# Side-chain swaps in a nanobody against a Xanthomonas DUF6968 protein

The target was a DUF6968 domain-containing protein from Xanthomonas.

Target sequence: MTSIPIGDVFAQRELEFRGGDGSKQTVVVCLGKPVRDGDGPWRCPYLIEGASFRRQFWAVGEDSMQALVLAQKTVAVELEVLGKDRGGLFTWYGDTNLGLA

Starting nanobody, numbered sequentially rather than by an antibody scheme: QVQLQESGGGLVQPGGSLRLSCAASGFTIGEAITSWVRQAPGEGREWVSSINAFGLGLFYAKSVKGRFTIARDNVKNTLYLLMDSLKSDDTAVYYCAKDSMEGGRLSRSWGQGTQVTVSS

In silico complex, binder last:
């Protein structure tokens, strides 16, 4: 069971991570509902979680729609960095195009 | 451990410019969300500007749009606020802040602040 910083999962995607040794694990990307922090900017929380790693954070946007878009773009960068760090590759239905904005 | 140290404040005339710096240690600034927040005497803290992780967006409060620019130098691990067309309303202590996630909640690390005074 995973949690996100602000509560309920708004959207999610299941990915597969294939390590350089041929190992596989399921990795779930979750987005939470964008919220505004007082008089500051909007924030869209996200979670990237698998058996061997967990990343929980958010992206900022001018409004809730932009925060949601930028969270997906940030997740895409996060996954690319994580793949390089772990010597592996993320796929979605076997495709390296993960369908993130 | 996360540390933030602001500098570059001072006394400036209306219409003038200043550049604030925030030296960061204990984290990689390019992978963080960092912000400038200011506080005038007797008032609450007011968000000024933020920069997303990986440079994926720059954001400004309406009161400073077009006059202030947030920037960072990933090599020096330093955040900047370039302030132009300064007004008396900009007088405040300016803080650098780093967003974190602790226990599933937003947490912020703060610097000690630097004073900006806009006066004729």
């Amino acid at each position: 069971m995973t949690s996100i910083p602000i509560g309920d999962v708004f959207a999610q995607r299941e990915l597969e991570f294939r390590g350089g040794d041929g190992s596989k694990q399921t990795v779930v990307v979750c987005l939470g509902k964008p919220v505004r922090d007082g008089d500051g900017p909007w924030r869209c929380p996200y979670l990237i979680e698998g058996a061997s790693f967990r990343r929980q954070f958010w992206a900022v946007g001018e409004d809730s729609m932009q925060a949601l878009v930028l969270a997906q773009k940030t997740v895409a960068v996060e996954l690319e960095v994580l793949g390089k760090d772990r010597g592996g590759l993320f796929t979605w239905y076997g495709d390296t195009n993960l369908g993130l904005a | 451990q996360v540390q933030l140290q602001e500098s570059g404040g001072g006394l400036v005339q209306p219409g003038g410019s200043l550049r604030l710096s925030c030296a960061a240690s204990g984290f990689t600034i390019g992978e963080a969300i960092t912000s400038w927040v200011r506080q005038a005497p007797g008032e609450g803290r007011e968000w000024v500007s933020s920069i997303n992780a990986f440079g994926l967006g720059l954001f400004y409060a309406k009161s400073v749009k077009g006059r202030f620019t947030i920037a960072r130098d990933n090599v020096k691990n330093t955040l900047y606020l370039l302030m132009d067309s300064l007004k008396s309303d900009d007088t405040a202590v300016y803080y650098c802040a780093k967003d974190s996630m602790e226990g599933g909640r937003l947490s912020r690390s703060w610097g000690q602040g630097t004073q900006v005074t806009v006066s004729s």

All structures and binding outcomes here were computed, not measured.

## Phenylalanine 59 to tyrosine

Once tyrosine replaced phenylalanine 59, the nanobody became a far weaker binder in the prediction. Phe59, in its CDR2 loop, had rested against target Val60, Gly61 and Leu70. The variant could not be placed reliably on the target. Its added hydroxyl may have been hard to accommodate in this largely nonpolar site, and the starting design remained the baseline.

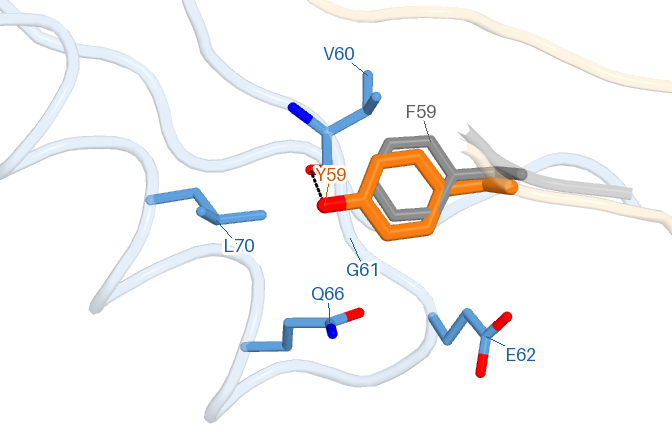
Binder phenylalanine 59 to tyrosine, with the old side chain gray, the new one orange, and target Val60, Gly61, Glu62, Gln66 and Leu70 blue. The close-ups each come from a single predicted structure, whose polar contacts are dashed; the description keeps to bonds found in a majority of the models.

## Phenylalanine 54 to tyrosine and methionine 101 to asparagine

With tyrosine at 54 in CDR2 and asparagine at 101 in CDR3, the nanobody was predicted to bind better. Tyr54 kept the old ring's contacts with Thr74, Val77 and Glu78 on a target helix. Asn101, like methionine, lay against target Phe57 and Trp58, but exchanged packing on Gln56 for a hydrogen bond to its backbone. Binder Asp99 lost contact with Trp58.

A short amide suits the exposed backbone of a strand, which may explain the gain, although neither swap was tested alone. Both entered the baseline.

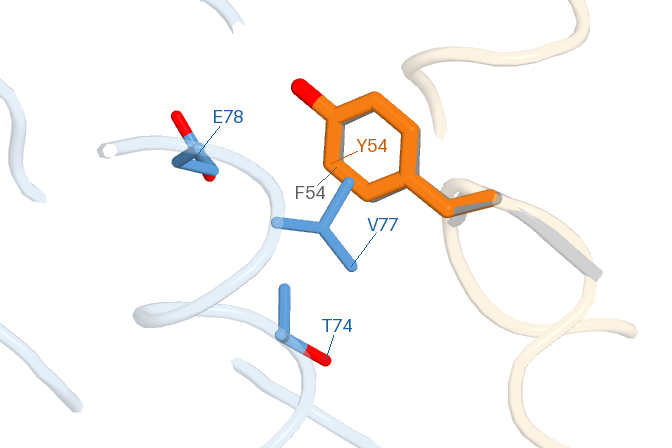
Binder phenylalanine 54 to tyrosine, beside target Thr74, Val77 and Glu78.

## Tyrosine 54 to histidine

Once histidine stood at position 54, predicted affinity was lower. His54 still touched target Val77 and Glu78 and added a hydrogen bond to Glu78, but no longer reached Thr74. The new bond apparently did not compensate for a smaller, more polar ring, and Tyr54 stayed.

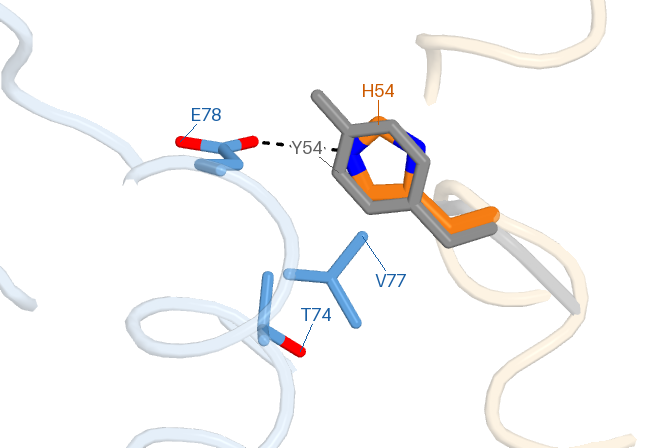
Binder tyrosine 54 to histidine, with target Thr74, Val77 and Glu78.

## Asparagine 52 to methionine and asparagine 101 to phenylalanine

With methionine at 52 and phenylalanine at 101, the nanobody was expected to bind far less tightly. Both asparagines had hydrogen-bonded to the target's backbone, Asn52 of CDR2 at Val60 and Asn101 at Gln56. No dependable complex emerged for the variant. Removing both amides was a likely cause, but their shares could not be separated, and neither swap was kept.

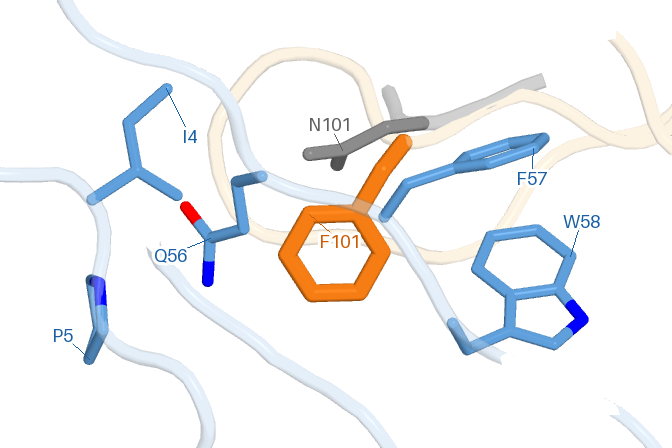
Binder asparagine 101 to phenylalanine, near target Gln56, Phe57 and Trp58.

## Tyrosine 54 to asparagine

For tyrosine 54 to asparagine, the predicted outcome was a large loss of affinity. Where tyrosine had covered target Thr74, Val77 and Glu78, asparagine reached only Val77. Together with the milder loss for histidine, this suggested that the helix favored a broad aromatic surface. The baseline kept Tyr54.

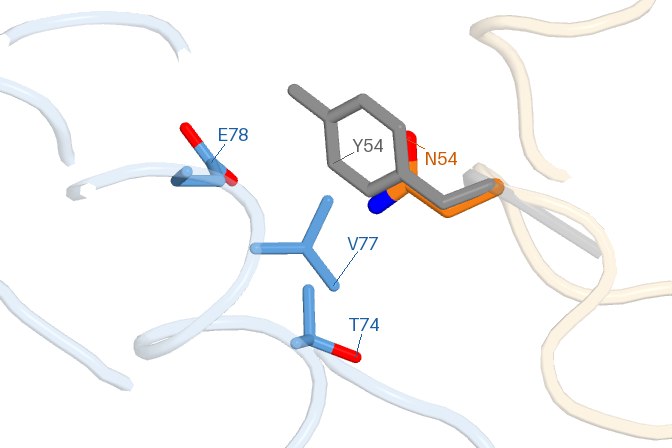
Binder tyrosine 54 to asparagine, alongside target Thr74, Val77 and Glu78.

## Asparagine 101 to proline

Once proline was introduced at 101, the nanobody became a weaker binder in the model. Pro101 touched target Gln56 and Phe57 but lost the backbone hydrogen bond and the Trp58 contact. Binder Asp99 regained contact with Trp58, while binder Arg108 lost its salt bridge to target Asp37. Proline cannot donate a hydrogen bond and restricts the loop's shape, and either could have mattered. The swap was dropped.

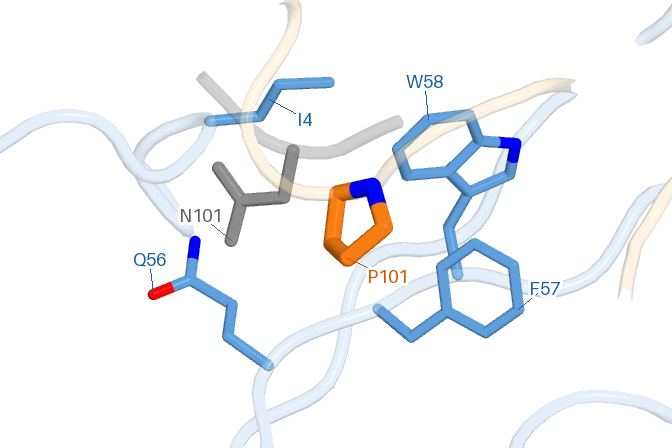
Binder asparagine 101 to proline, with target Ile4, Gln56, Phe57 and Trp58.

## Asparagine 52 to aspartate and arginine 105 to leucine

With aspartate at 52 and leucine at 105 in place, the nanobody was predicted to bind worse. Asn52 had touched target Ala59 and bonded to the backbone of Val60, whereas Asp52 held no lasting contact. In CDR3, Arg105 had only grazed target Trp58, and Leu105 merely brushed Thr2, Ser3, Ile4 and Trp58.

Binder Phe59 gained contact with target Gln66, and the backbone of binder Tyr60 bonded to target Glu62. Losing the amide donor at 52 seemed the likelier cause of the decline, though it was not isolated. Neither swap was retained.

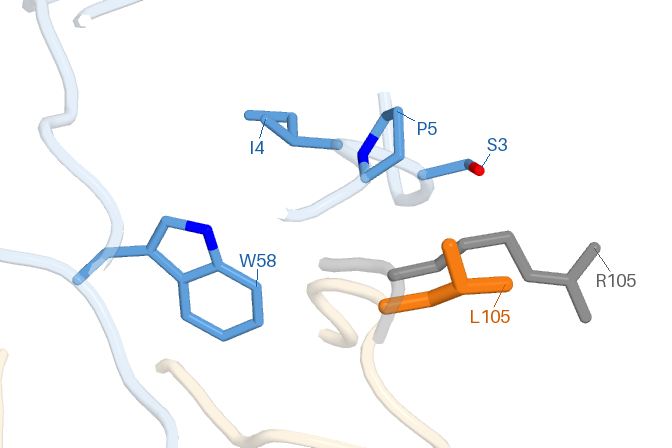
Binder arginine 105 to leucine, near target Ser3, Ile4, Pro5 and Trp58.

## Asparagine 52 to histidine

Once histidine occupied position 52, computed affinity was lower. His52 preserved the packing on target Ala59 and Val60 and the bond to the Val60 backbone, and also reached Thr74. Binder Phe59, Tyr60 and Asp99 gained interactions with target Gln66, Glu62 and Trp58, respectively. These contacts did not explain the loss, and Asn52 stayed.

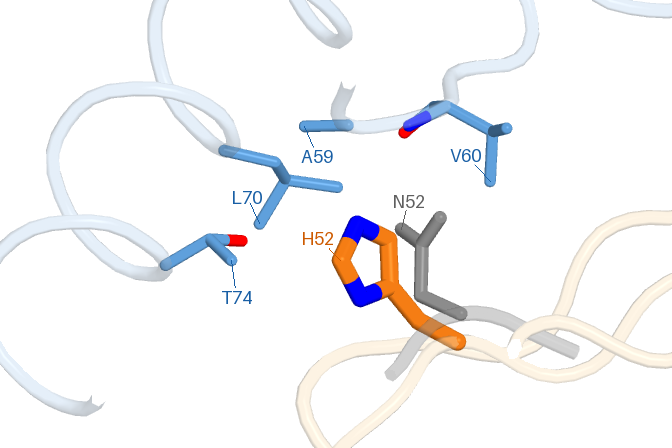
Binder asparagine 52 to histidine, among target Ala59, Val60, Leu70 and Thr74.

## Leucine 106 to histidine

With histidine at 106 in CDR3, the nanobody was expected to bind less tightly. Leucine had lain against target Arg43 and Trp58, while histidine met Met1, Ser3 and Trp58. The salt bridges from binder Asp99 to target Arg43 and from binder Arg108 to target Asp37 disappeared. Binder Asn101 also lost Trp58, although Asp99 settled against target Phe57 and Trp58. The polar ring seemed to disturb how the whole loop sat, and Leu106 was kept.

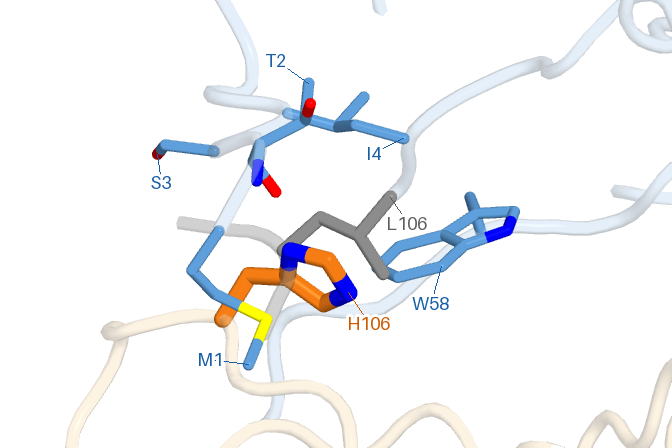
Binder leucine 106 to histidine, with the old binder laid onto the new pose, beside target Met1, Ser3 and Trp58.

## Asparagine 101 to tryptophan

The prediction for asparagine 101 to tryptophan was a large loss of affinity. Trp101 contacted target Gln56 and Trp58 but gave up Phe57 and the bond to the Gln56 backbone, while binder Asp99 regained Trp58. The bulky indole probably fitted poorly where a compact amide had approached the strand. The baseline was unchanged.

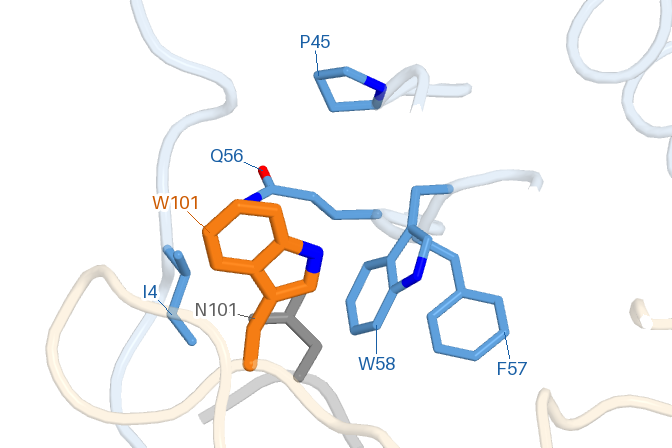
Binder asparagine 101 to tryptophan, with target Ile4, Pro45, Gln56, Phe57 and Trp58.

## Tyrosine 54 to phenylalanine and phenylalanine 59 to tyrosine

Once phenylalanine returned to 54 and tyrosine was introduced at 59, the nanobody became a far weaker predicted binder. Phe54 touched the same helix residues as Tyr54. Tyr59 retained target Val60, Gly61, Glu62 and Leu70, adding Gln66 and a hydrogen bond to the Val60 backbone.

The contacts alone did not account for the decline. However, Tyr59 had already fared badly as a single swap, so burying its hydroxyl may have cost more than the bond returned. Both swaps were set aside.

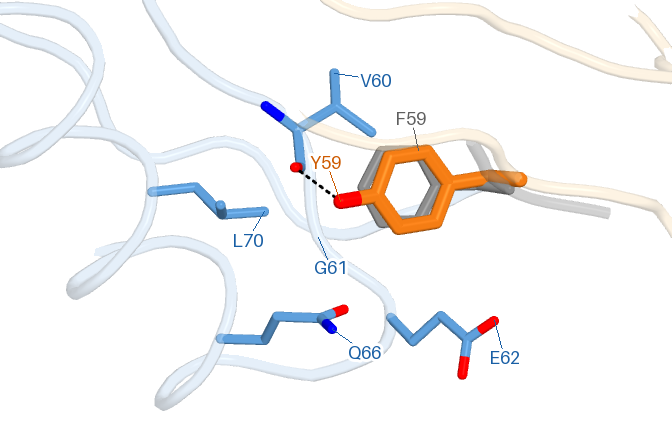
Binder phenylalanine 59 to tyrosine, beside target Val60, Gly61, Glu62, Gln66 and Leu70.

## Arginine 108 to valine

With valine at 108 in CDR3, the nanobody was predicted to bind better. Arg108 had formed a salt bridge with target Asp37 but also sat near the positive charge of target Arg43. Val108 made no persistent contact. Elsewhere, binder Asp99 gained a hydrogen bond to target Trp58, and binder Gly104 formed a backbone-to-backbone bond with target Ile4.

Relief of charge repulsion, perhaps with a better-seated loop, apparently outweighed the lost salt bridge. Val108 joined Tyr54 and Asn101 in the baseline.

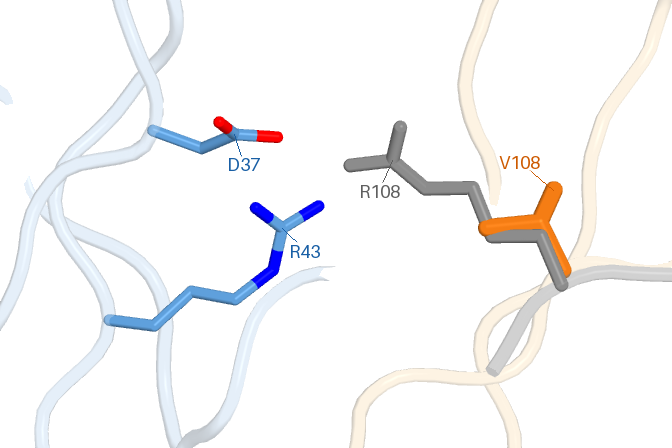
Binder arginine 108 to valine, with target Asp37 and Arg43.

## Serine 100 to phenylalanine

Once phenylalanine replaced serine 100 in CDR3, modelled affinity was lower. Both residues only skimmed target Phe57 and Trp58. Binder Arg105 and Leu106 gained contact with target Ser3 and Arg43, respectively, but the hydrogen bonds from Asp99 and Gly104 vanished, and Asn101 left Phe57. The ring seemed to unsettle its loop neighbors while adding little packing itself. Ser100 stayed.

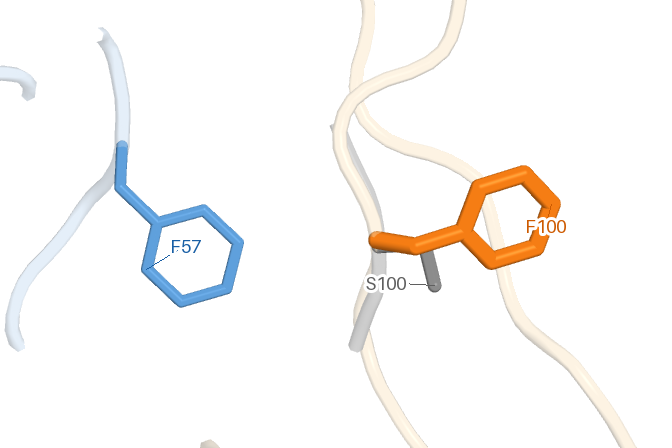
Binder serine 100 to phenylalanine, near target Phe57.

## Asparagine 101 to tyrosine

With tyrosine at 101, the nanobody was expected to bind far less tightly. Tyr101 touched target Gln56 and Trp58 and hydrogen-bonded to Gln56, but lost the bond to that residue's backbone and the Phe57 contact. Binder Gly104 also lost its bond to target Ile4. As with tryptophan, a large ring appeared to be a poor substitute for the short amide, and Asn101 remained.

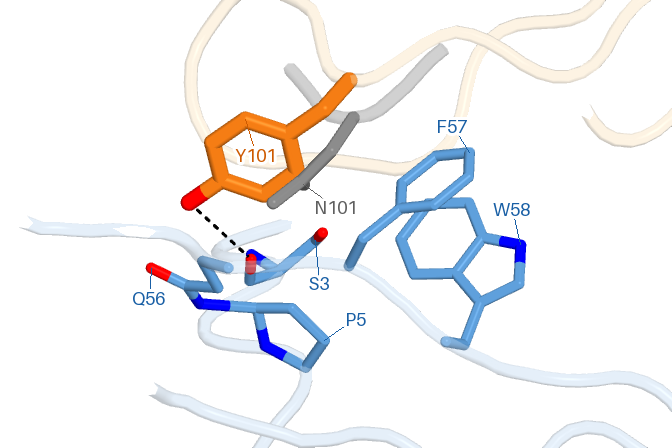
Binder asparagine 101 to tyrosine, among target Ser3, Pro5, Gln56, Phe57 and Trp58.

## Isoleucine 33 to valine and tyrosine 54 to glycine

For valine at 33 with glycine at 54, the predicted outcome was a large loss of affinity. Ile33, in CDR1, had rested on target Phe57, Trp58 and Val60, and Tyr54 had covered the helix. The variant's position on the target was too uncertain to assign contacts. Removing the ring was probably the greater injury, given the earlier swaps at 54. Neither change was carried forward.

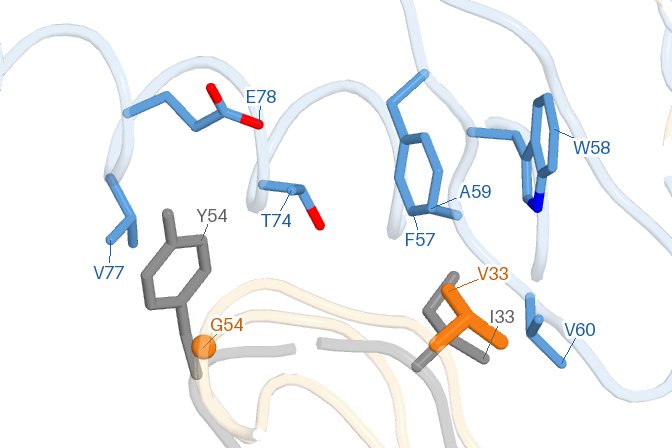
Binder isoleucine 33 to valine and tyrosine 54 to glycine, with target Phe57, Trp58, Val60, Thr74, Val77 and Glu78.

## Isoleucine 33 to valine and arginine 105 to lysine

Once valine at 33 and lysine at 105 were introduced, predicted binding stayed about the same. Val33 kept target Val60 but lost Phe57 and Trp58. Arg105 had leaned on target Met1, whereas Lys105 only grazed Trp58.

Hydrogen bonds from binder Asp99, Gly104 and Leu106 to target Trp58, Ile4 and Thr2, respectively, were lost. In exchange, Tyr54 bonded to target Glu78, Gly104 bonded to target Gln56, and Leu106 touched target Arg43. These shifts may have balanced out, and the baseline stood.

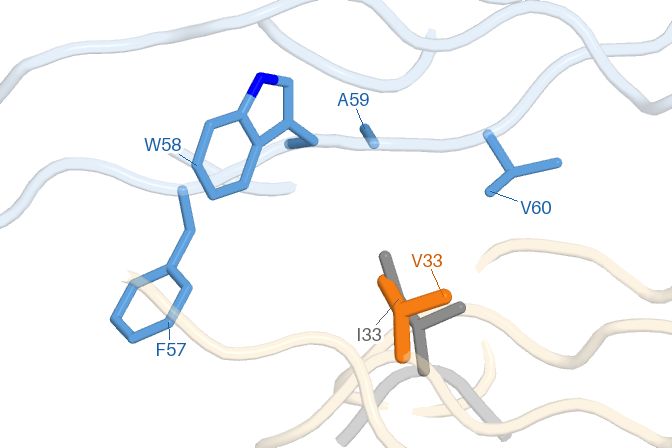
Binder isoleucine 33 to valine, beside target Phe57, Trp58, Ala59 and Val60.

## Glycine 104 to isoleucine

With isoleucine at 104 in CDR3, the nanobody was predicted to bind worse. Ile104 kept the backbone bond with target Ile4 and added packing against Pro5, so the contacts offered no explanation. A branched residue may have strained a loop shape that glycine adopted easily. The swap was not kept.

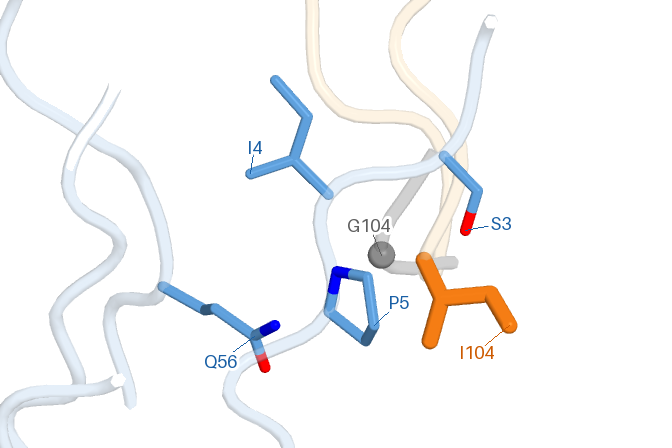
Binder glycine 104 to isoleucine, with target Ser3, Ile4, Pro5 and Gln56.

## The final design and the target's preferences

The best design combined phenylalanine 54 to tyrosine, methionine 101 to asparagine and arginine 108 to valine. It was predicted to bind far better than the starting nanobody, and its interface was modelled with confidence.

Final sequence: QVQLQESGGGLVQPGGSLRLSCAASGFTIGEAITSWVRQAPGEGREWVSSINAYGLGLFYAKSVKGRFTIARDNVKNTLYLLMDSLKSDDTAVYYCAKDSNEGGRLSVSWGQGTQVTVSS

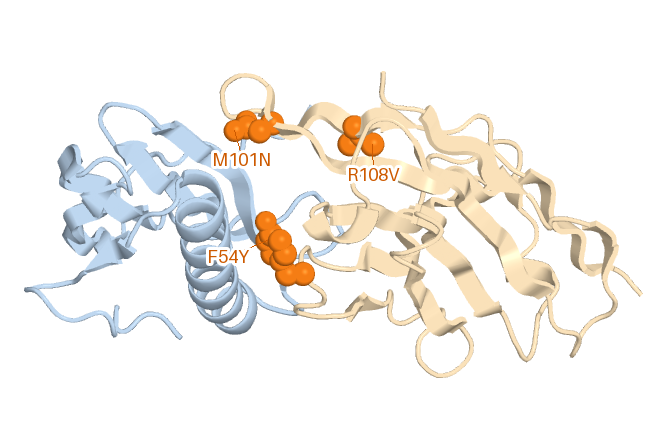
The whole final complex, with the target pale blue, the binder pale orange and the side chains that differ from the start as orange spheres.

In CDR2, the predictions favored a broad aromatic ring at 54 against target Thr74, Val77 and Glu78, phenylalanine at 59 over target Val60 and Leu70, and asparagine at 52 bonded to the Val60 backbone. In CDR3, they favored asparagine at 101 bonded to the target's Gln56 backbone, small residues at 100 and 104, leucine at 106 against target Trp58 and the N-terminal loop, and uncharged valine at 108.

Binder Ile33 packed on the target strand, though valine was tolerated there alongside Lys105. Other supports were never varied: binder Trp47 against target Gly40 and Pro41, binder Leu56 against target Lys73 and Thr74, and the salt bridges from binder Lys65 and Asp99 to target Glu62 and Arg43.

The predictions disfavored a hydroxyl at binder position 59, smaller residues at 54, the replacements tried at 52, aromatic rings or proline at 101, bulk at 100 or 104, histidine at 106, and arginine at 108 near target Arg43. Added contacts alone were a poor guide to predicted affinity.